Nanobody variants against a putative glutamine amidotransferase

Our target was a putative glutamine amidotransferase from Actinomycetota.

Target sequence: MTRPRVIIPARFAASASALRYAALVTARALSAAVLRAGAEPLAVHPDSPDDLEQRFGFADGVLLPGGGDLDPGCYGQRILSDTVYDVDAEQDLFDLAVAEWALATGRPLFAVCRGLHVVNVALGGTLEQDMGPGAHRDLVHGITTCEGPMTVSCFHHQRIATLGRGLSPIAFAKDRTIEAVRAVSARGWFLGVQWHPEDTAHTDPAQQRLFAEFAAACQTRSASTLPPSQVAPTWQ

Starting nanobody: QLQLVESGGGLVQAGGSMRLSCAASGSISNYIMGWHRQAPGKQRELVAAISNDLTFYDDSVKGRFTISRDNTKNTVYLQMNSLKVEDTAVYYCARHGVFQSPGDYWGQGTQVTVSS

Structure prediction before any mutation:
Amino acid sequence: MTRPRVIIPARFAASASALRYAALVTARALSAAVLRAGAEPLAVHPDSPDDLEQRFGFADGVLLPGGGDLDPGCYGQRILSDTVYDVDAEQDLFDLAVAEWALATGRPLFAVCRGLHVVNVALGGTLEQDMGPGAHRDLVHGITTCEGPMTVSCFHHQRIATLGRGLSPIAFAKDRTIEAVRAVSARGWFLGVQWHPEDTAHTDPAQQRLFAEFAAACQTRSASTLPPSQVAPTWQ
Amino acid sequence: QLQLVESGGGLVQAGGSMRLSCAASGSISNYIMGWHRQAPGKQRELVAAISNDLTFYDDSVKGRFTISRDNTKNTVYLQMNSLKVEDTAVYYCARHGVFQSPGDYWGQGTQVTVSS
């Protein structure tokens, strides 16, 4: 019964189809990619950053999804561009705390788009508040990886400016945008990507493989943390 | 079984220059290559990375260090100028991958010591 459990902080939404009230939402393509990889996606309420171990100690991994922009105050800046949008201080506080908690406890962490920004900022990095006209928004473009060019789906207007401590870039776009990072000395598995692998994972094996590697890391942790009563007796 | 071997390290006075080399036993074409360093008691940190013609530098070395590569020799270089005592570390060459398998490859490291 051992599907690893992946928590995904939900996004605050003012409305959703078929609901009369504000909602908590998670992208269906993201949850589907996690499920195809053999993990159980669990959308969680992005409430107060306190007591994360009490609330989420059961989690075998964490996926930080896309969303609106972080408040530039989170990386020591004023808002310098009128393109900064969809800032939510409560969401920022929760997501930063979850990132720090996952890194500190060695939980597998997969960070997508805004999620990459959250992890970068949590590690002391900064963002470019607006990339300007012709940025990576509603775009399909190539990136350079060790397996050759990879076509990715982009929807962002911000990017990493100063890289957070302990991060290493592992993919770039032609315009020097950092498209993927790994942690060199992290306690656990970490991958951050600037694009949206969930958009094409159902048809592109390379994108689904990112979720498969994440789920495998979650499975390894799940096996190592089983209570002793769930391990076969060896007193014979 | 890619092997990476660093060379060129040693002792240098502050303000001096040094060039590190990283010889790969196989092709480095189309890969992201990096130089990392680890000072005593600290975490390993990225110094510079190169992907074809694109380069990245940590802010602490920007303007002083230059990464380059020669794909025909399967070699990556780090030219270090205006060296400071805080640049003292073991320097590691790496070939990075996006996927965990086969993952990253690392050299054994070369010591750089900058004396005041």

Nothing here was measured: the structures were computed, and so was every verdict on whether a replacement helped binding, hurt it or left it alone.

The first variant was Leu54→Val + His96→Asn, numbering straight along the chain. In the nanobody's CDR2, Leu54 had rested against the target's Lys174, while His96 in CDR3 lay against the target's Ile170. The pair was predicted to boost binding greatly, and this design became the incumbent, the one to beat. Val54 now met target residues Phe172 and Arg176, and Asn96 kept the Ile170 contact. Framework His36 also reached the target's Val184. The shorter valine may have seated CDR2 better, but with two replacements we could credit neither alone.

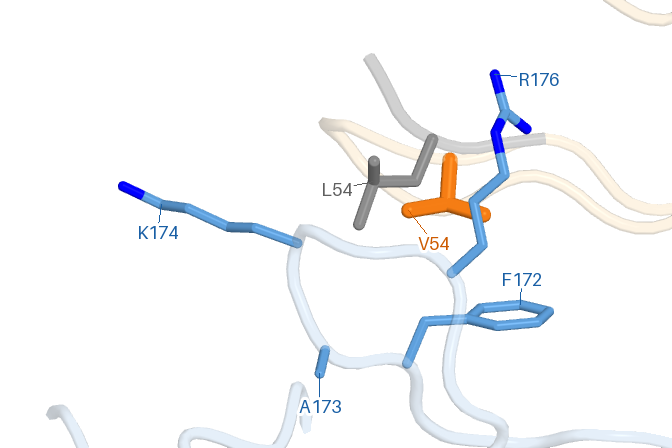
Leu54→Val, with the old side chain gray, the new one orange, and target residues Phe172, Ala173, Lys174 and Arg176 blue. Only one of the repeated predictions is pictured each time, with dashes for its possible hydrogen bonds; the description keeps to bonds found in a majority of the models.

Next came Val98→Ser in CDR3, where the valine had touched the target's Ile170 and made a backbone hydrogen bond to its Arg182. This was predicted to strengthen binding, and we carried it forward. The serine hydrogen-bonded to the target's Glu147, and the whole nanobody shifted, bringing its Gln43, Leu46 and Ala49 against target residues Arg165, Leu163 and Phe172, respectively. A small hydroxyl side chain probably suited the nearby carboxylate better than a hydrocarbon did.

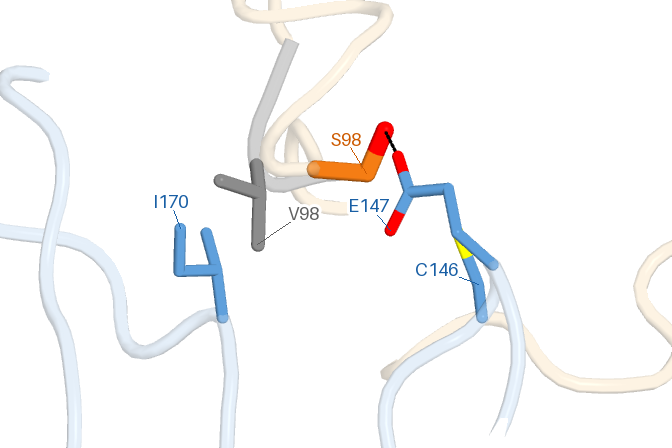
Val98→Ser, with the old binder laid onto the new pose, near target residues Cys146, Glu147 and Ile170.

Now consider Asp58→Lys + Gly97→Tyr. Asp58 in CDR2 had only grazed the target's Thr162, as Gly97 in CDR3 had the target's Ile170. By the model, this variant was far less likely to bind, and the incumbent stayed. No reliable pose emerged, so we had no new contacts to read. A tyrosine might have crowded the loop or cost it a shape that glycine allowed, though the charge reversal could also have mattered.

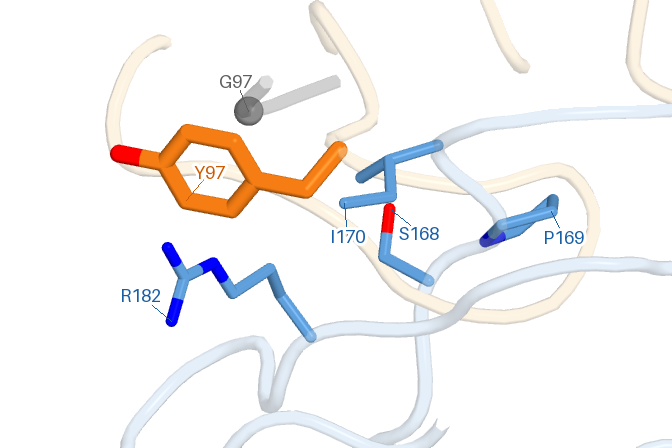
Gly97→Tyr, laid onto the earlier design's pose, with target residues Ser168, Pro169, Ile170 and Arg182.

Phe99→Tyr added one hydroxyl to CDR3. The phenylalanine had sat among the target's Thr145, Ile170, Ala171, Ala180, Leu191, Trp195 and Leu210, with backbone hydrogen bonds to Glu147 and Arg182. The replacement was predicted to be severely damaging and was dropped. The model could no longer place the nanobody with confidence. That pocket was largely hydrophobic, so the hydroxyl presumably lacked either room or a partner to repay the cost of leaving water.

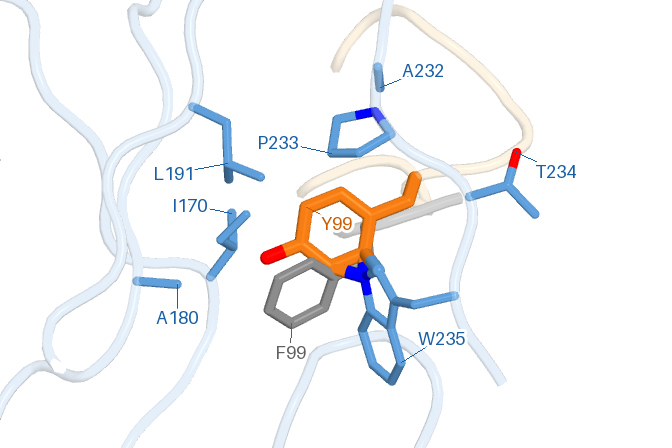
Phe99→Tyr, with target residues including Ile170, Ala180, Leu191 and Trp235.

With Asn96→Leu we turned to a CDR3 residue that had hydrogen-bonded to the target's Ser168 and the backbone of its Pro169. Binding was predicted to weaken sharply, so the asparagine remained. Leucine still touched Ser168 but made neither bond, and the nanobody also lost contacts from its Ile32, Ala49 and Val54 to the target's Ala171, Phe172 and Lys174. A polar anchor here seemed to help hold the neighboring surfaces together.

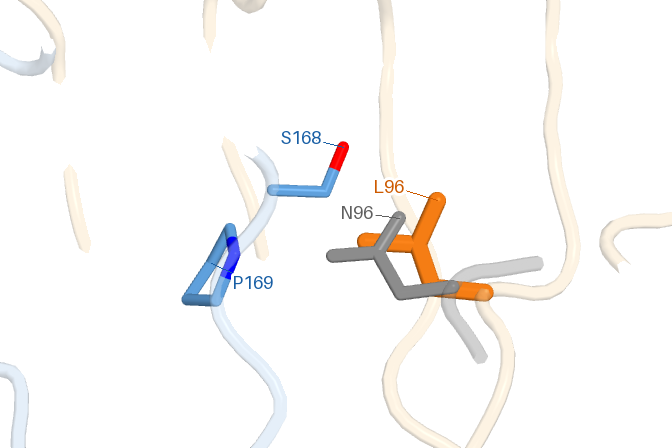
Asn96→Leu beside target residues Ser168 and Pro169.

Further along CDR3, Asp104→Ser replaced a side chain that had just brushed the target's Ser168 and Val184. The change was predicted to be neutral, and the incumbent held. The serine lay against Val184 and hydrogen-bonded to Ser168, but the nanobody's Asn96 gave up its own bond to Ser168. One hydrogen bond had apparently been traded for another.

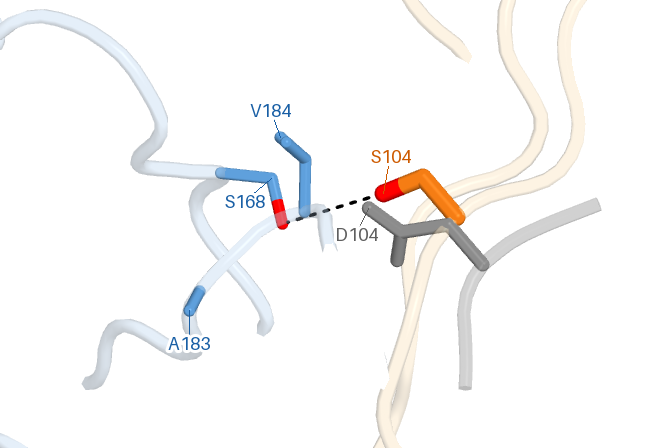
Asp104→Ser with target residues Ser168, Ala183 and Val184.

Over in CDR1, the variant was Asn30→Thr, at a position that had leaned on the target's Cys146. Predicted binding stayed about the same, and the threonine was not kept. It made only glancing contact with the target's Thr145 and Cys146, while the nanobody's Asn96 again touched the target's Ser168 without bonding to it. This suggested that close contact at position 30 contributed little.

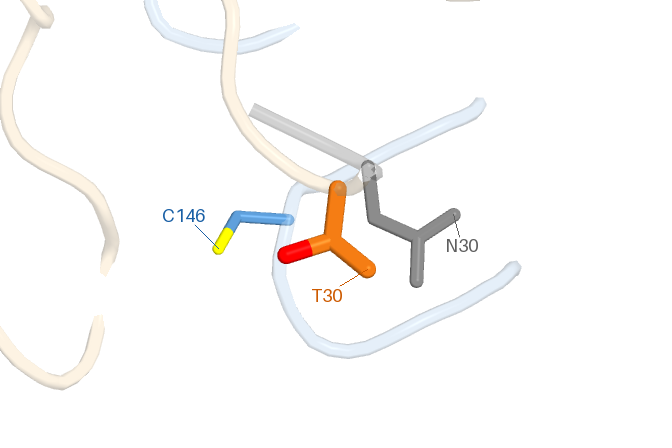
Asn30→Thr next to the target's Cys146.

Also in CDR1, Ile32→Glu changed a residue that had lain across the target's Ile170, Ala171 and Phe172. It was predicted to diminish binding drastically, and isoleucine stayed. There was no trustworthy pose to inspect, but the likely trouble was burying a charge against a nonpolar stretch of strand.

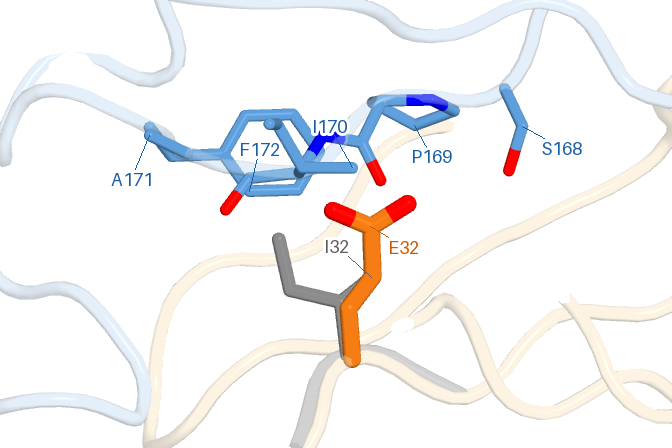
Ile32→Glu, laid onto the earlier design's pose, along target residues Ser168 through Phe172.

Asn96→His put the starting residue back into CDR3, in place of the asparagine that bonded to the target's Ser168 and Pro169 backbone. This was predicted to be beneficial, and it gave us a new incumbent. Histidine kept the hydrogen bond to the Pro169 backbone and pressed against both Ser168 and Pro169. Its ring probably offered broader contact along with the polar group that leucine had lacked. In hindsight, this hinted that Val54 had driven the first gain, although the pose had shifted since then.

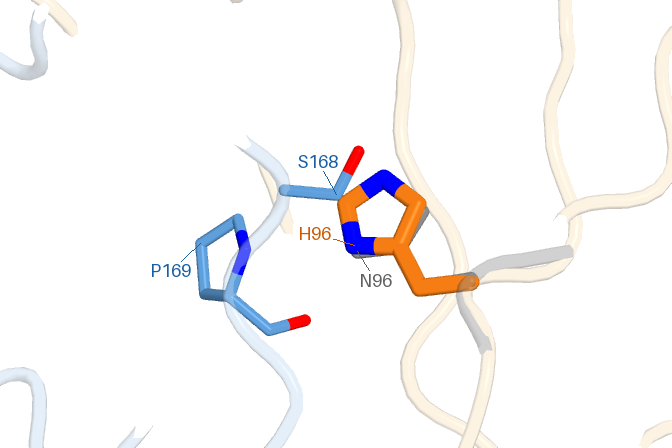
Asn96→His beside target residues Ser168 and Pro169.

On this histidine background, Ile32→Glu came up again, with the CDR1 isoleucine still covering the target's Ile170, Ala171 and Phe172. Once more it was predicted to be strongly deleterious and was set aside. The model found no convincing arrangement for the complex, so the change at position 96 had apparently made this patch no friendlier to a carboxylate.

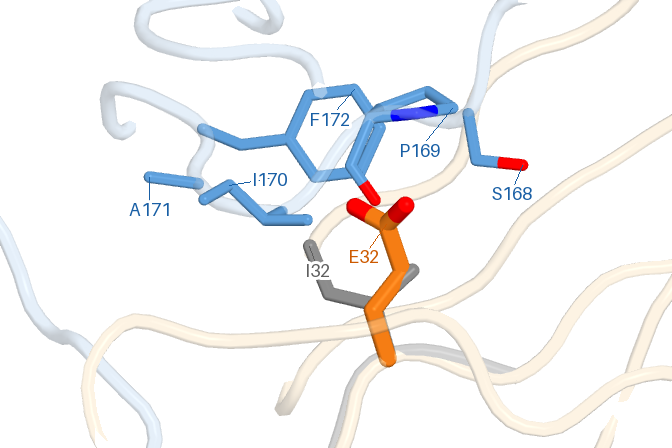
Ile32→Glu in the His96 background, laid onto the earlier design's pose, with target residues Ser168 through Phe172.

Then came Ser98→Lys. That CDR3 serine had touched the target's Cys146 and hydrogen-bonded to its Glu147. The lysine variant was less likely to bind, by the model, and we kept serine. You might have expected a salt bridge, but lysine merely lay against Cys146 and Glu147, and the nanobody's Gln100 stopped packing against that glutamate. The long, flexible side chain probably could not reproduce the serine's short, well-placed bond.

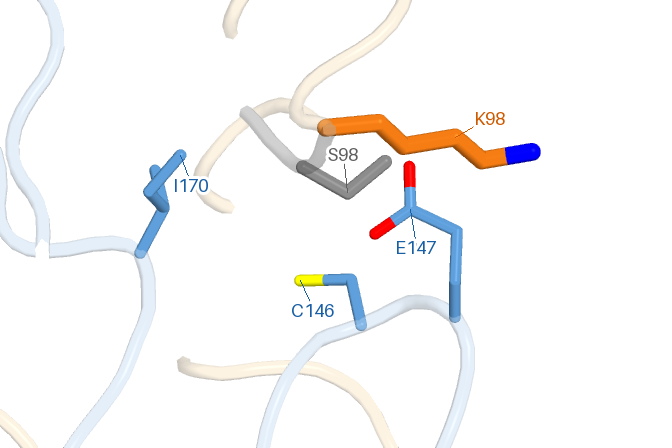
Ser98→Lys with target residues Cys146, Glu147 and Ile170.

Asp104→Thr revisited the CDR3 aspartate, which in this incumbent hydrogen-bonded to the target's Ser168. The replacement was predicted to be tolerated, with no real change, so the incumbent stood. Threonine only skimmed the target's Ser168 and Val184, while the nanobody's Ser98 gained a backbone hydrogen bond to the target's Arg182. Either that made up for the lost bond, or the aspartate had added little.

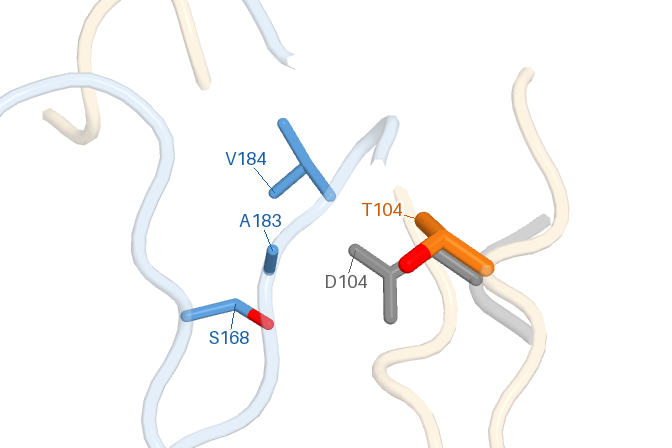
Asp104→Thr with target residues Ser168, Ala183 and Val184.

Ile32→Leu swapped one isomer for another where CDR1 met the target's Ile170, Ala171 and Phe172. It was predicted to weaken binding greatly and went no further. Without a dependable pose, the contacts could not tell us why. Since leucine and glutamate had both fared badly, hydrophobicity alone seemed insufficient, and the branching of isoleucine close to its backbone may have mattered.

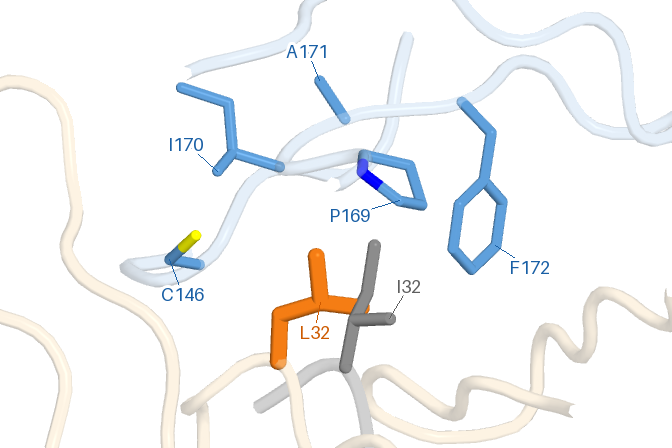
Ile32→Leu with target residues including Cys146, Ile170, Ala171 and Phe172.

Back in CDR3, Ser98→Leu replaced the serine that touched the target's Cys146 and bonded to its Glu147. Here the prediction was a steep fall in binding, and serine stayed. Leucine reached the target's Thr145, Met150 and Leu210 and made a backbone hydrogen bond to Arg182, but the Glu147 bond was gone. The nanobody shifted, its Gln43, Leu46 and Val54 leaving the target's Arg165, Leu163 and Lys174. As with valine here, hydrophobic contact seemed a poor substitute for the serine's bond and the pose that came with it.

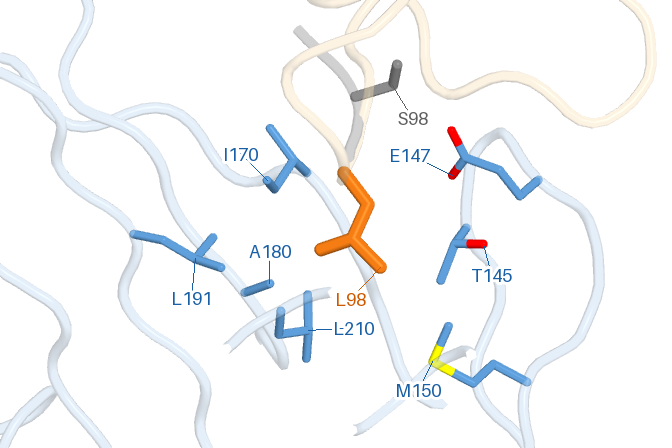
Ser98→Leu with target residues including Thr145, Glu147, Met150 and Leu210.

Ser51→Asn + Phe99→Tyr changed two loops. Ser51 in CDR2 had scarcely reached the target's Phe172, whereas Phe99 in CDR3 filled the pocket lined by the target's Ile170, Ala180, Leu191, Trp195 and Leu210. The combination was predicted to be highly damaging, and the incumbent remained. The model settled on no credible pose. Tyrosine was the likelier cause, given its earlier result alone, but the asparagine was never tested separately.

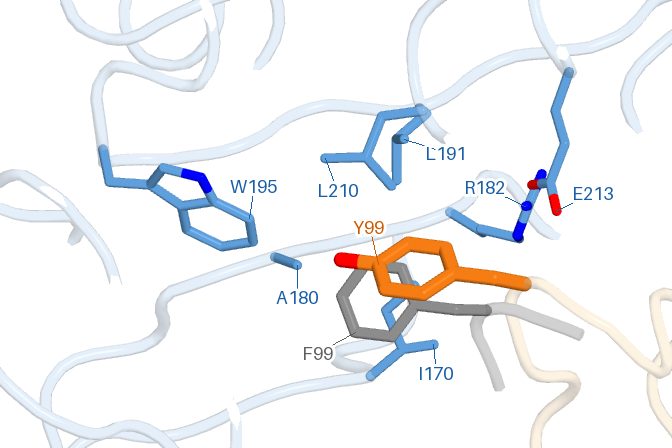
Phe99→Tyr from the double variant, with target residues including Ile170, Ala180, Leu191, Trp195 and Leu210.

So the best design overall carried Leu54→Val + Val98→Ser, with position 96 back at histidine. It was predicted to bind far better than the start, and its interface was modelled with confidence.

Final nanobody: QLQLVESGGGLVQAGGSMRLSCAASGSISNYIMGWHRQAPGKQRELVAAISNDVTFYDDSVKGRFTISRDNTKNTVYLQMNSLKVEDTAVYYCARHGSFQSPGDYWGQGTQVTVSS

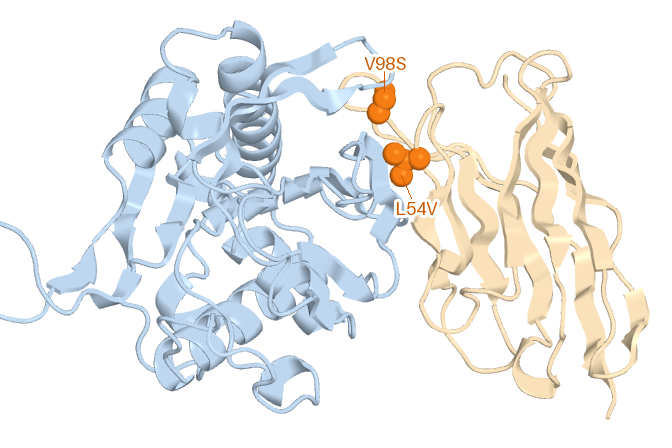
The final complex, with the target pale blue, the nanobody pale orange and the side chains that differ from the start as orange spheres.

What, then, did this target want from a binder? The predictions favored two hydrophobic anchors on the nanobody: phenylalanine at 99, in the pocket around the target's Leu191, Trp195 and Leu210, and isoleucine at 32, on the target's strand from Ile170 to Phe172. Beside them, they favored a small hydrogen-bonding serine at 98, facing the target's Glu147, and a histidine at 96 that both touched the target's Pro169 and bonded to its backbone. Valine at 54, against the target's Phe172, Lys174 and Arg176, belonged to the best design too, though it was never tested alone.

Nanobody positions 30 and 104 accepted the small polar replacements tried, without predicted gain. The things to avoid, by the model, were a hydroxyl on the ring at 99, glutamate or even leucine at 32, leucine at 96, and a long or hydrophobic side chain at 98. Tyrosine at 97 together with lysine at 58 was also disfavored, though we could not divide the blame between them.